# Designing an antibody against molybdopterin synthase

How does an antibody grip a surface where bulky tryptophans lie among charged side chains and exposed backbone? Such a site offers nonpolar area to cover, but any polar group buried along the way needs a partner to replace the water it loses. Our site lies on the catalytic subunit of molybdopterin synthase from Alphaproteobacteria, and our binder is an antibody Fv. All structures and outcomes here are computed, so statements about binding describe modelled interface quality, untested by experiment.

Target: MIRVSVQPAAIDVAAEFDLHDAGGHGASASFVGRVRGEDGLTELFLEHHPAMTEAGLAALAHGASDRWKLSALTLIHRVGAMAPGETIVLVLASSPHRAEALAACEFMIDRLKTDVMLWKRETFGDGRVQWVEPREEDQRRAERWS

Starting design: VH: QVQLQESGPGLVKPSETLSLTCTVSGFSIRGGFWHWVRQAPGKGLEWLGVIFSFGGAIYNTPFTSRLTISVDTSKNQFSLKLSSVTAADTAVYYCARTEKNALAHWGQGTLVTVSS VL: EIVLTQSPDFQSVTPKEKVTITCRASQSVGNLLHWYQQKPDQSPKLLIKHISTLASGIPSRFSGSGSGTDFTLTINSLEAEDAATYYCQQSYSPLSTFGQGTKLEIK

Predicted structure:
Amino acid sequence: MIRVSVQPAAIDVAAEFDLHDAGGHGASASFVGRVRGEDGLTELFLEHHPAMTEAGLAALAHGASDRWKLSALTLIHRVGAMAPGETIVLVLASSPHRAEALAACEFMIDRLKTDVMLWKRETFGDGRVQWVEPREEDQRRAERWS
Amino acid sequence: QVQLQESGPGLVKPSETLSLTCTVSGFSIRGGFWHWVRQAPGKGLEWLGVIFSFGGAIYNTPFTSRLTISVDTSKNQFSLKLSSVTAADTAVYYCARTEKNALAHWGQGTLVTVSS
Amino acid sequence: EIVLTQSPDFQSVTPKEKVTITCRASQSVGNLLHWYQQKPDQSPKLLIKHISTLASGIPSRFSGSGSGTDFTLTINSLEAEDAATYYCQQSYSPLSTFGQGTKLEIK
Repeated sequence: MIRVSVQPAAIDVAAEFDLHDAGGHGASASFVGRVRGEDGLTELFLEHHPAMTEAGLAALAHGASDRWKLSALTLIHRVGAMAPGETIVLVLASSPHRAEALAACEFMIDRLKTDVMLWKRETFGDGRVQWVEPREEDQRRAERWS
Repeated sequence: QVQLQESGPGLVKPSETLSLTCTVSGFSIRGGFWHWVRQAPGKGLEWLGVIFSFGGAIYNTPFTSRLTISVDTSKNQFSLKLSSVTAADTAVYYCARTEKNALAHWGQGTLVTVSS
Repeated sequence: EIVLTQSPDFQSVTPKEKVTITCRASQSVGNLLHWYQQKPDQSPKLLIKHISTLASGIPSRFSGSGSGTDFTLTINSLEAEDAATYYCQQSYSPLSTFGQGTKLEIK
């Protein structure tokens, strides 16, 4: 089972775990990414390209499932405005072997920043707004999976 | 010193594709936001689009069907292709880079004339 | 699309005078409002970023102010080299836009 969603609505993490467990077996690895609550941040806004963002996430998920022979993979990513503490992204990977579940989960996290068309705008309590610029470090981290 | 330099043909025939390259020196193209802006003779500045170093691009609405911006990190360059051009696309084309979300670095500009 | 409307379109001014140029946004743009100066046959040059922060090398006679949707560029004691076209620009939206420009000439 491969489940991919790009959504403005909040992620129901408990419901997604239940759905994933019904569709998969073996060891499971998970990652829950949240909007940081530090440095005065009051809002994270994610812009996306509706068709290309979903296609990119789907391609990444299928690639990971094939590479590590996963029994289930769930990738849910939010777009739009979010407050500190809200869940941005949920990755669930299941495999008969724990090493493959963990590797797939880490691969997905590393590749999201470079393979998927998502742009981040941060708003701070002092009224500053900024678009987060891409970093060379993110490119290097993604390349280690080649 | 960050420097940007536009290059490409100065004359393009109607219905063909306008193709320009911006060569970046003094800074790695792998980070930051990279923009194309144009200015028709005697007119104001028109923002065309931006590309992130990893290949994601956002285009101004009138250009979404005709404009492609791409990046070549091995050459430290980014490029513009505008298809199906008309006389209305005659302009000086600028490449630019942001610093703290403002367009701090500009190329010298290159005039592209669309004419038979 | 966020529309930026500048006023005036054109102004003929005397050296040493105070000049004010306005930029009105069709919706709030936070602090992501910037000003550019363009002299004839030259590339635009960043003048002020984030409403009021002078770019490197810009003389202190230039200042910016405003908030929300209404912004102002001020030149205190205009000099001859300030004859140029001035543009505001917002980078709040993923789709950036420029104002239509304000041309200043010296009397």

The prefixes H: and L: mark the antibody's heavy and light chains, and unprefixed residues belong to the target. Numbering runs sequentially along each chain. Each trial modifies the working design, the best one so far.

1. H:F52 rests against W119 and P134. What happens when H:F52→L removes its ring? Prediction: The mutation is harmless but brings no gain, so the working design stays. Leucine reaches both partners, suggesting that this contact does not require an aromatic side chain.

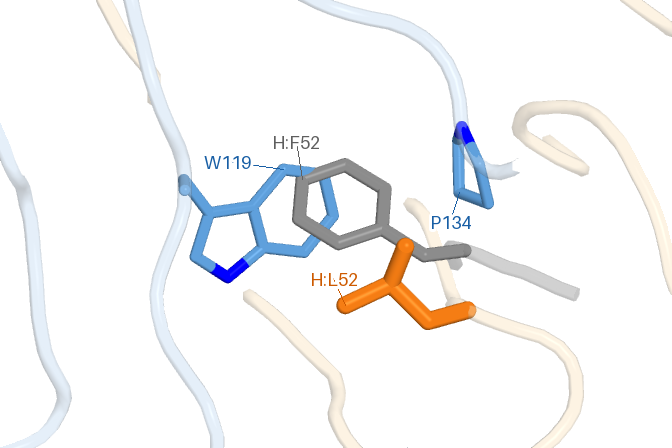
H:F52→L beside W119 and P134, with the old side chain gray, the new one orange and target residues blue. Here and below, any dashes link polar atoms that lie close in one sampled model; the text goes by what most predictions agree on, which may be fewer bonds.

2. H:F33 lies along W131 to P134, H:F52 meets W119 and P134, H:G56 grazes M117 and W119, and L:L32 touches V129. How does H:F33→Y + H:F52→W + H:G56→S + L:L32→Y fare? Prediction: This is a far poorer predicted binder, and it is dropped. No reliable complex emerges. All four residues grow, so crowding is plausible, but no single mutation can be blamed.

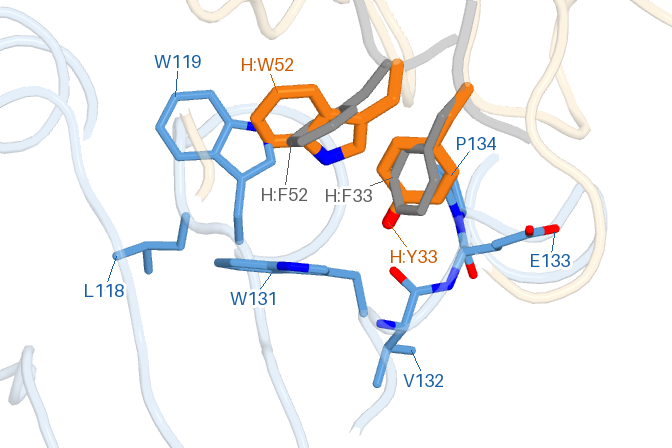
H:F33→Y + H:F52→W, overlaid on the working design's pose, with L118, W119 and W131 to P134.

3. What about H:F33→L + L:S93→R, replacing the ring along W131 to P134 and a serine that just brushes W131? Prediction: Predicted affinity is much lower, and neither mutation stays. The antibody cannot be placed with confidence. It may miss the broad ring or lack room for arginine.

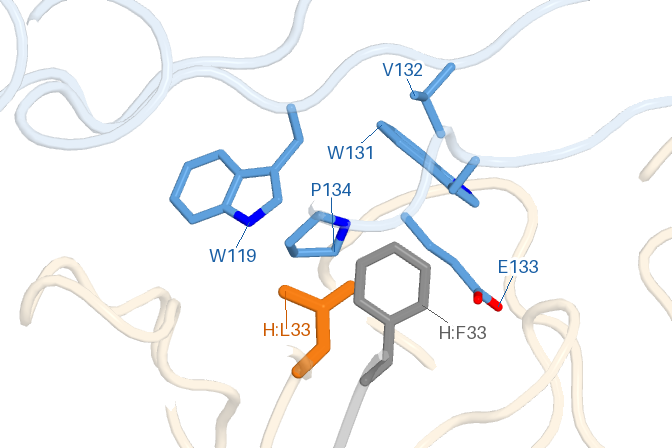
H:F33→L with W119 and W131 to P134.

4. H:I58 leans on W119. What does a positive charge do here, through H:I58→K? Prediction: The mutation is predicted to be helpful and enters the working design. Lysine retains the W119 contact and forms a salt bridge with E47. Its hydrocarbon stem probably stands in for isoleucine while its tip reaches the acid.

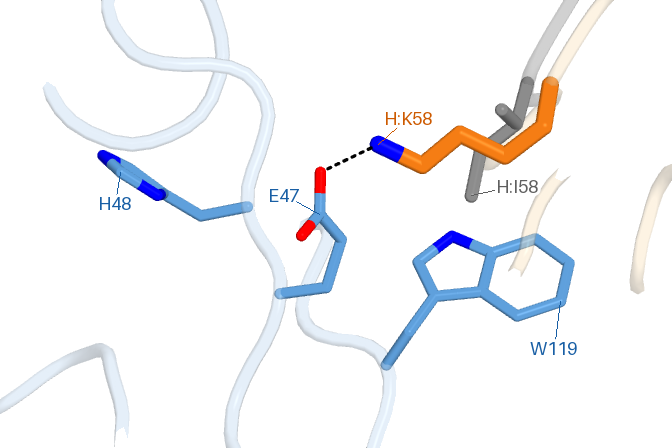
H:I58→K with E47, H48 and W119.

5. H:F33 now touches W119 as well as W131 to P134, and H:F52 shares W119 and P134. What follows from H:F33→Y + H:F52→I? Prediction: Predicted affinity is about the same, and the pair is not adopted. Tyrosine hydrogen-bonds to the V132 backbone but leaves W131, while isoleucine keeps both contacts. H:N101 gains contact with Q130, and its backbone loses a hydrogen bond to E133. These exchanges may cancel.

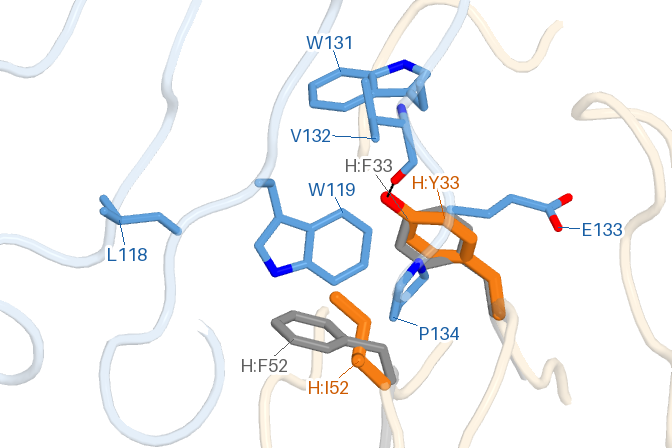
H:F33→Y + H:F52→I with L118, W119 and W131 to P134.

6. H:R30 touches E136 and Q139 and pairs with E143, while H:G55 skims M117. L:N31 meets R128 and hydrogen-bonds to the backbone of V129, a residue L:L32 also touches. Where does H:R30→V + H:G55→M + L:N31→L + L:L32→Y lead? Prediction: The set is predicted to be very harmful and is discarded. There is no trustworthy structure to inspect, though valine cannot supply the salt bridge, nor leucine a side-chain hydrogen bond.

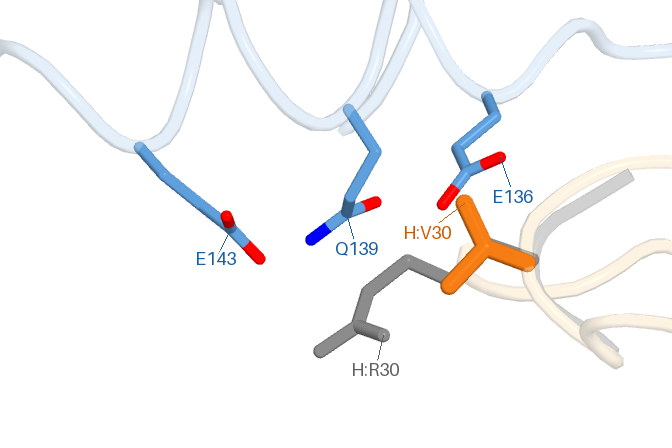
H:R30→V, overlaid on the working design's pose, with E136, Q139 and E143.

7. H:N101 sits against W131 and hydrogen-bonds to that residue's backbone, while its own backbone bonds to E133. How does another polar residue do, in H:N101→H? Prediction: Predicted affinity is far lower, so asparagine stays. The binding geometry becomes uncertain. Histidine can form hydrogen bonds, but its larger ring probably cannot present them in the same place.

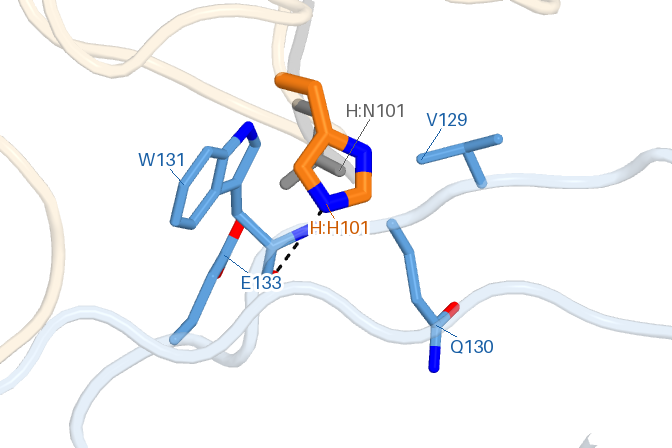
H:N101→H with V129, Q130, W131 and E133.

8. H:G32 shares a backbone-to-backbone hydrogen bond with P134, and L:L32 contacts V129. What if both become aromatic, in H:G32→W + L:L32→Y? Prediction: A much poorer predicted binder results and is set aside. It has no dependable pose. Either ring could obstruct the approach, and replacing glycine may distort the loop.

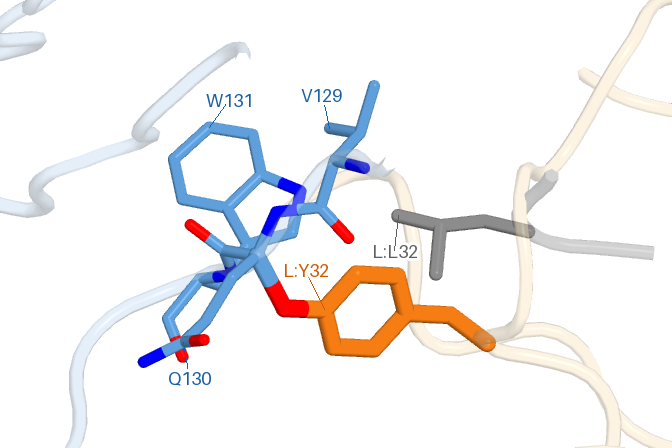
L:L32→Y with V129, Q130 and W131.

9. Take those two positions again, along with H:F33, which spans W119 and W131 to P134, and H:K58, which reaches E47 and W119. What does H:G32→R + H:F33→R + H:K58→A + L:L32→M do? Prediction: Predicted affinity is sharply lower, and the working design stands. The contacts cannot be resolved. Losing a glycine, a ring and a salt bridge together leaves several possible causes.

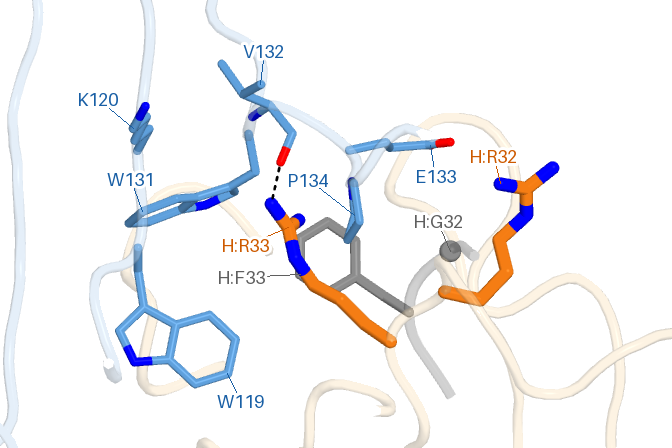
H:G32→R + H:F33→R with W119, K120 and W131 to P134.

10. L:N31 touches R128 and bonds to the V129 backbone. What does L:N31→L do alone? Prediction: It is predicted to be very harmful and is rejected. No convincing complex forms in the model. Leucine is close to asparagine in size but lacks the amide, which points to the hydrogen bond. This mutation could by itself account for trial 6.

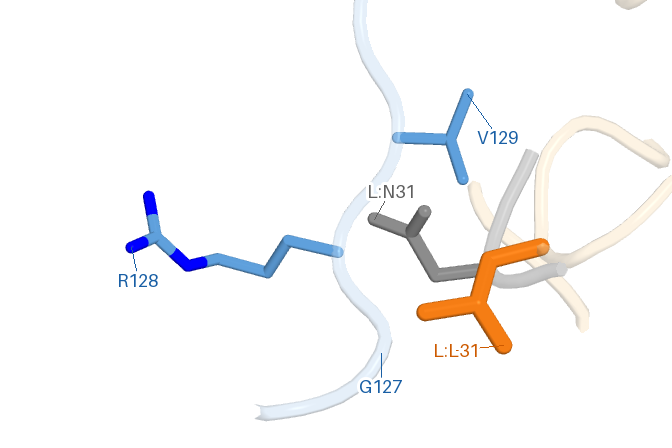
L:N31→L with G127, R128 and V129.

11. H:F52 covers W119 and P134, and L:P94 touches W131. How about H:F52→K + L:P94→L? Prediction: Predicted affinity is higher, and both mutations are carried forward. Lysine keeps the old contacts and hydrogen-bonds to the L118 backbone. Leucine reaches E47, W119 and W131, and H:S53 gains a hydrogen bond to Q139. The added bonds, the wider packing or both may be responsible.

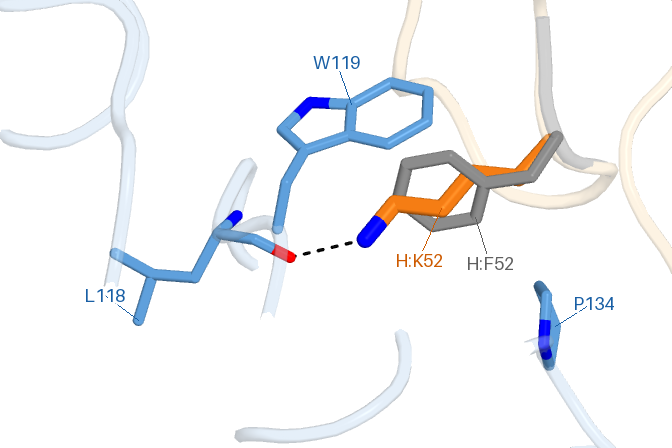
H:F52→K with L118, W119 and P134.

12. H:K58 pairs with E47 and touches W119, while L:L94 contacts both of these and W131. What comes of H:K58→Q + L:L94→D? Prediction: The variant is a poorer predicted binder and is not kept. Glutamine holds W119 but loses the salt bridge, and aspartate, still against W131, puts negative charge near E47. Hydrogen bonds from H:S53 to Q139 and H:T98 to E133 also disappear. Trading attraction for repulsion at E47 is a likely cost.

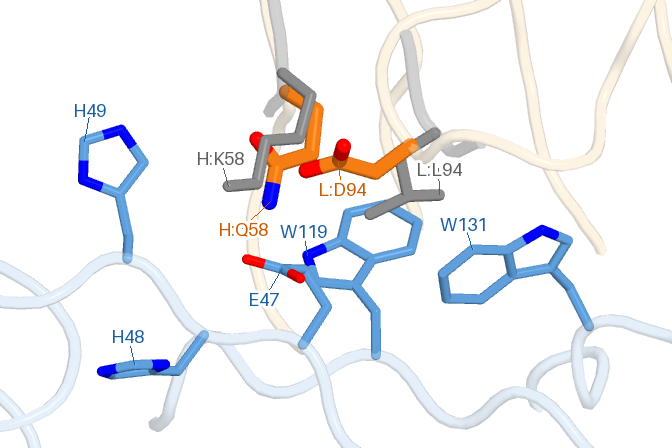
H:K58→Q + L:L94→D with E47, H48, H49, W119 and W131.

13. H:F54 meets T114 and Q139, H:G56 grazes M117 and W119, and H:T98 hydrogen-bonds to E133. L:Y92 lies against R121 and V129, its backbone bonding to R121 and W131. What should we expect from H:F54→Y + H:G56→N + H:T98→S + L:Y92→V? Prediction: This is a better predicted binder, and all four join the working design. H:Y54 adds contacts with K113 and P134 and a hydrogen bond to the K113 backbone, while H:N56 settles against M117. H:S98 loses the E133 bond, L:V92 keeps only its backbone bond to W131, and H:R30 meets the like-charged R140. The gains may outweigh these costs, but no mutation is isolated.

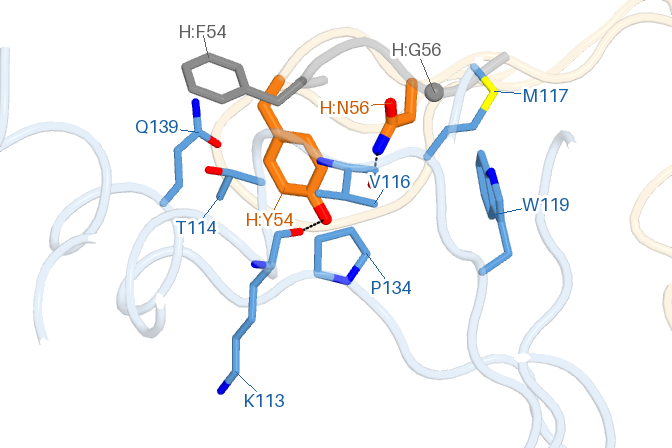
H:F54→Y + H:G56→N with K113, T114, M117, P134 and Q139.

14. H:N101 still touches W131 and bonds to its backbone. How does the compact, nonpolar replacement H:N101→V fare? Prediction: Predicted affinity is much lower, and asparagine remains. Valine touches W131 but cannot make the hydrogen bond. Together with the histidine result, this suggests that the position needs a precisely placed polar group.

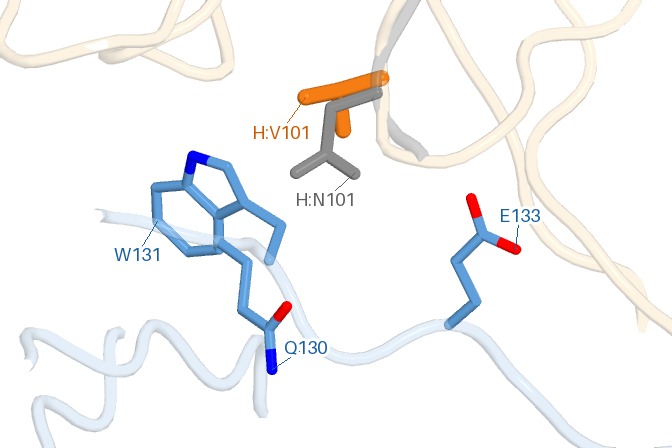
H:N101→V with Q130, W131 and E133.

15. H:F33 spans W119 and W131 to P134, H:K52 bonds to L118, H:K58 pairs with E47, and the L:S91 backbone bonds to W131. What happens with H:F33→W + H:K52→R + H:K58→I + L:S91→A? Prediction: The combination is predicted to be harmful and is left behind. Arginine and alanine preserve the hydrogen bonds at their positions. Tryptophan loses W131 and V132, and isoleucine gives up the salt bridge, making these two the likelier causes.

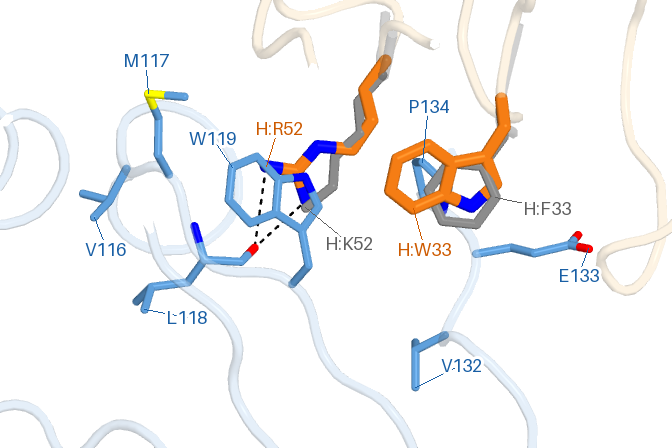
H:F33→W + H:K52→R with V116 to W119 and V132 to P134.

16. H:G31 lightly brushes P134 to E136 and Q139, and L:L32 rests on V129. What is the effect of H:G31→R + L:L32→W? Prediction: Predicted affinity is far lower, so both are dropped. Arginine contacts E136 and tryptophan adds Q130, but H:G32 loses its backbone bond to P134. The added bulk may displace that loop, though either mutation could be at fault.

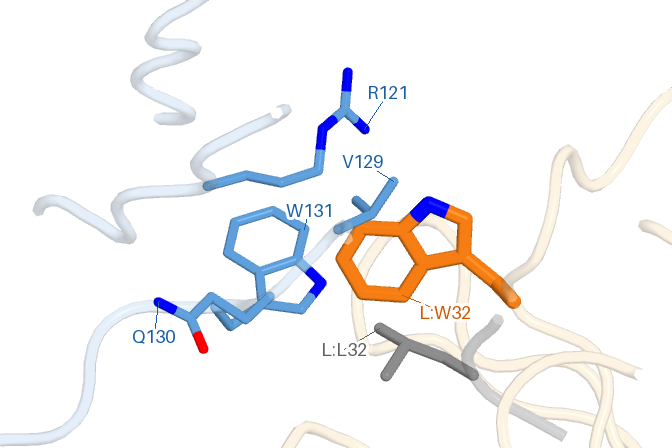
L:L32→W with R121, V129, Q130 and W131.

17. H:Y54 bonds to the K113 backbone and touches K113, T114, P134 and Q139. What does H:Y54→R change? Prediction: The swap is predicted to be harmless, with no advantage, and tyrosine stays. Arginine trades those contacts for a salt bridge with D115, close to the positive R111. The new ion pair may roughly repay what is lost.

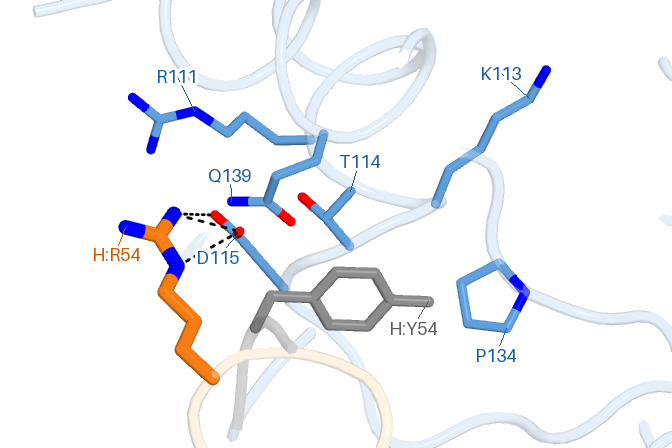
H:Y54→R with R111, K113, T114, D115, P134 and Q139.

The best design comes from trial 13 and is a far better predicted binder than the start, with a confidently modelled interface. It carries H:F52→K + H:F54→Y + H:G56→N + H:I58→K + H:T98→S + L:Y92→V + L:P94→L.

Final design: VH: QVQLQESGPGLVKPSETLSLTCTVSGFSIRGGFWHWVRQAPGKGLEWLGVIKSYGNAKYNTPFTSRLTISVDTSKNQFSLKLSSVTAADTAVYYCARSEKNALAHWGQGTLVTVSS VL: EIVLTQSPDFQSVTPKEKVTITCRASQSVGNLLHWYQQKPDQSPKLLIKHISTLASGIPSRFSGSGSGTDFTLTINSLEAEDAATYYCQQSVSLLSTFGQGTKLEIK

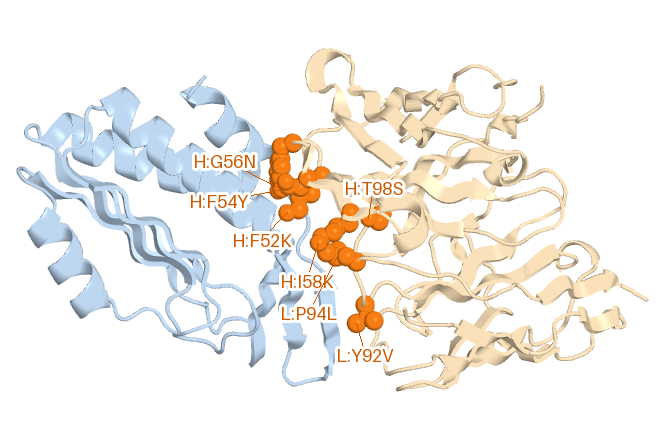
The final complex, with the target pale blue, the binder pale orange and side chains that differ from the start as orange spheres.

So what does this target want? The predictions favor asparagines at H:101 and L:31, bonding to the backbone of W131 and V129, and lysine at H:58, lying against W119 while pairing with E47. Single mutations support all three choices.

With less certainty, since the evidence comes from combinations, they favor phenylalanine or tyrosine at H:33, leucine at L:94 against both target tryptophans, and asparagine at H:56 beside M117. H:52 and H:54 allow more variety, and in the best design both combine packing with a hydrogen bond to the target's backbone.

The predictions argue against replacing H:N101 or L:N31 and against placing negative charge near E47. They also suggest caution about enlarging H:G31 or H:G32 or replacing L:L32, although those mutations never appear alone.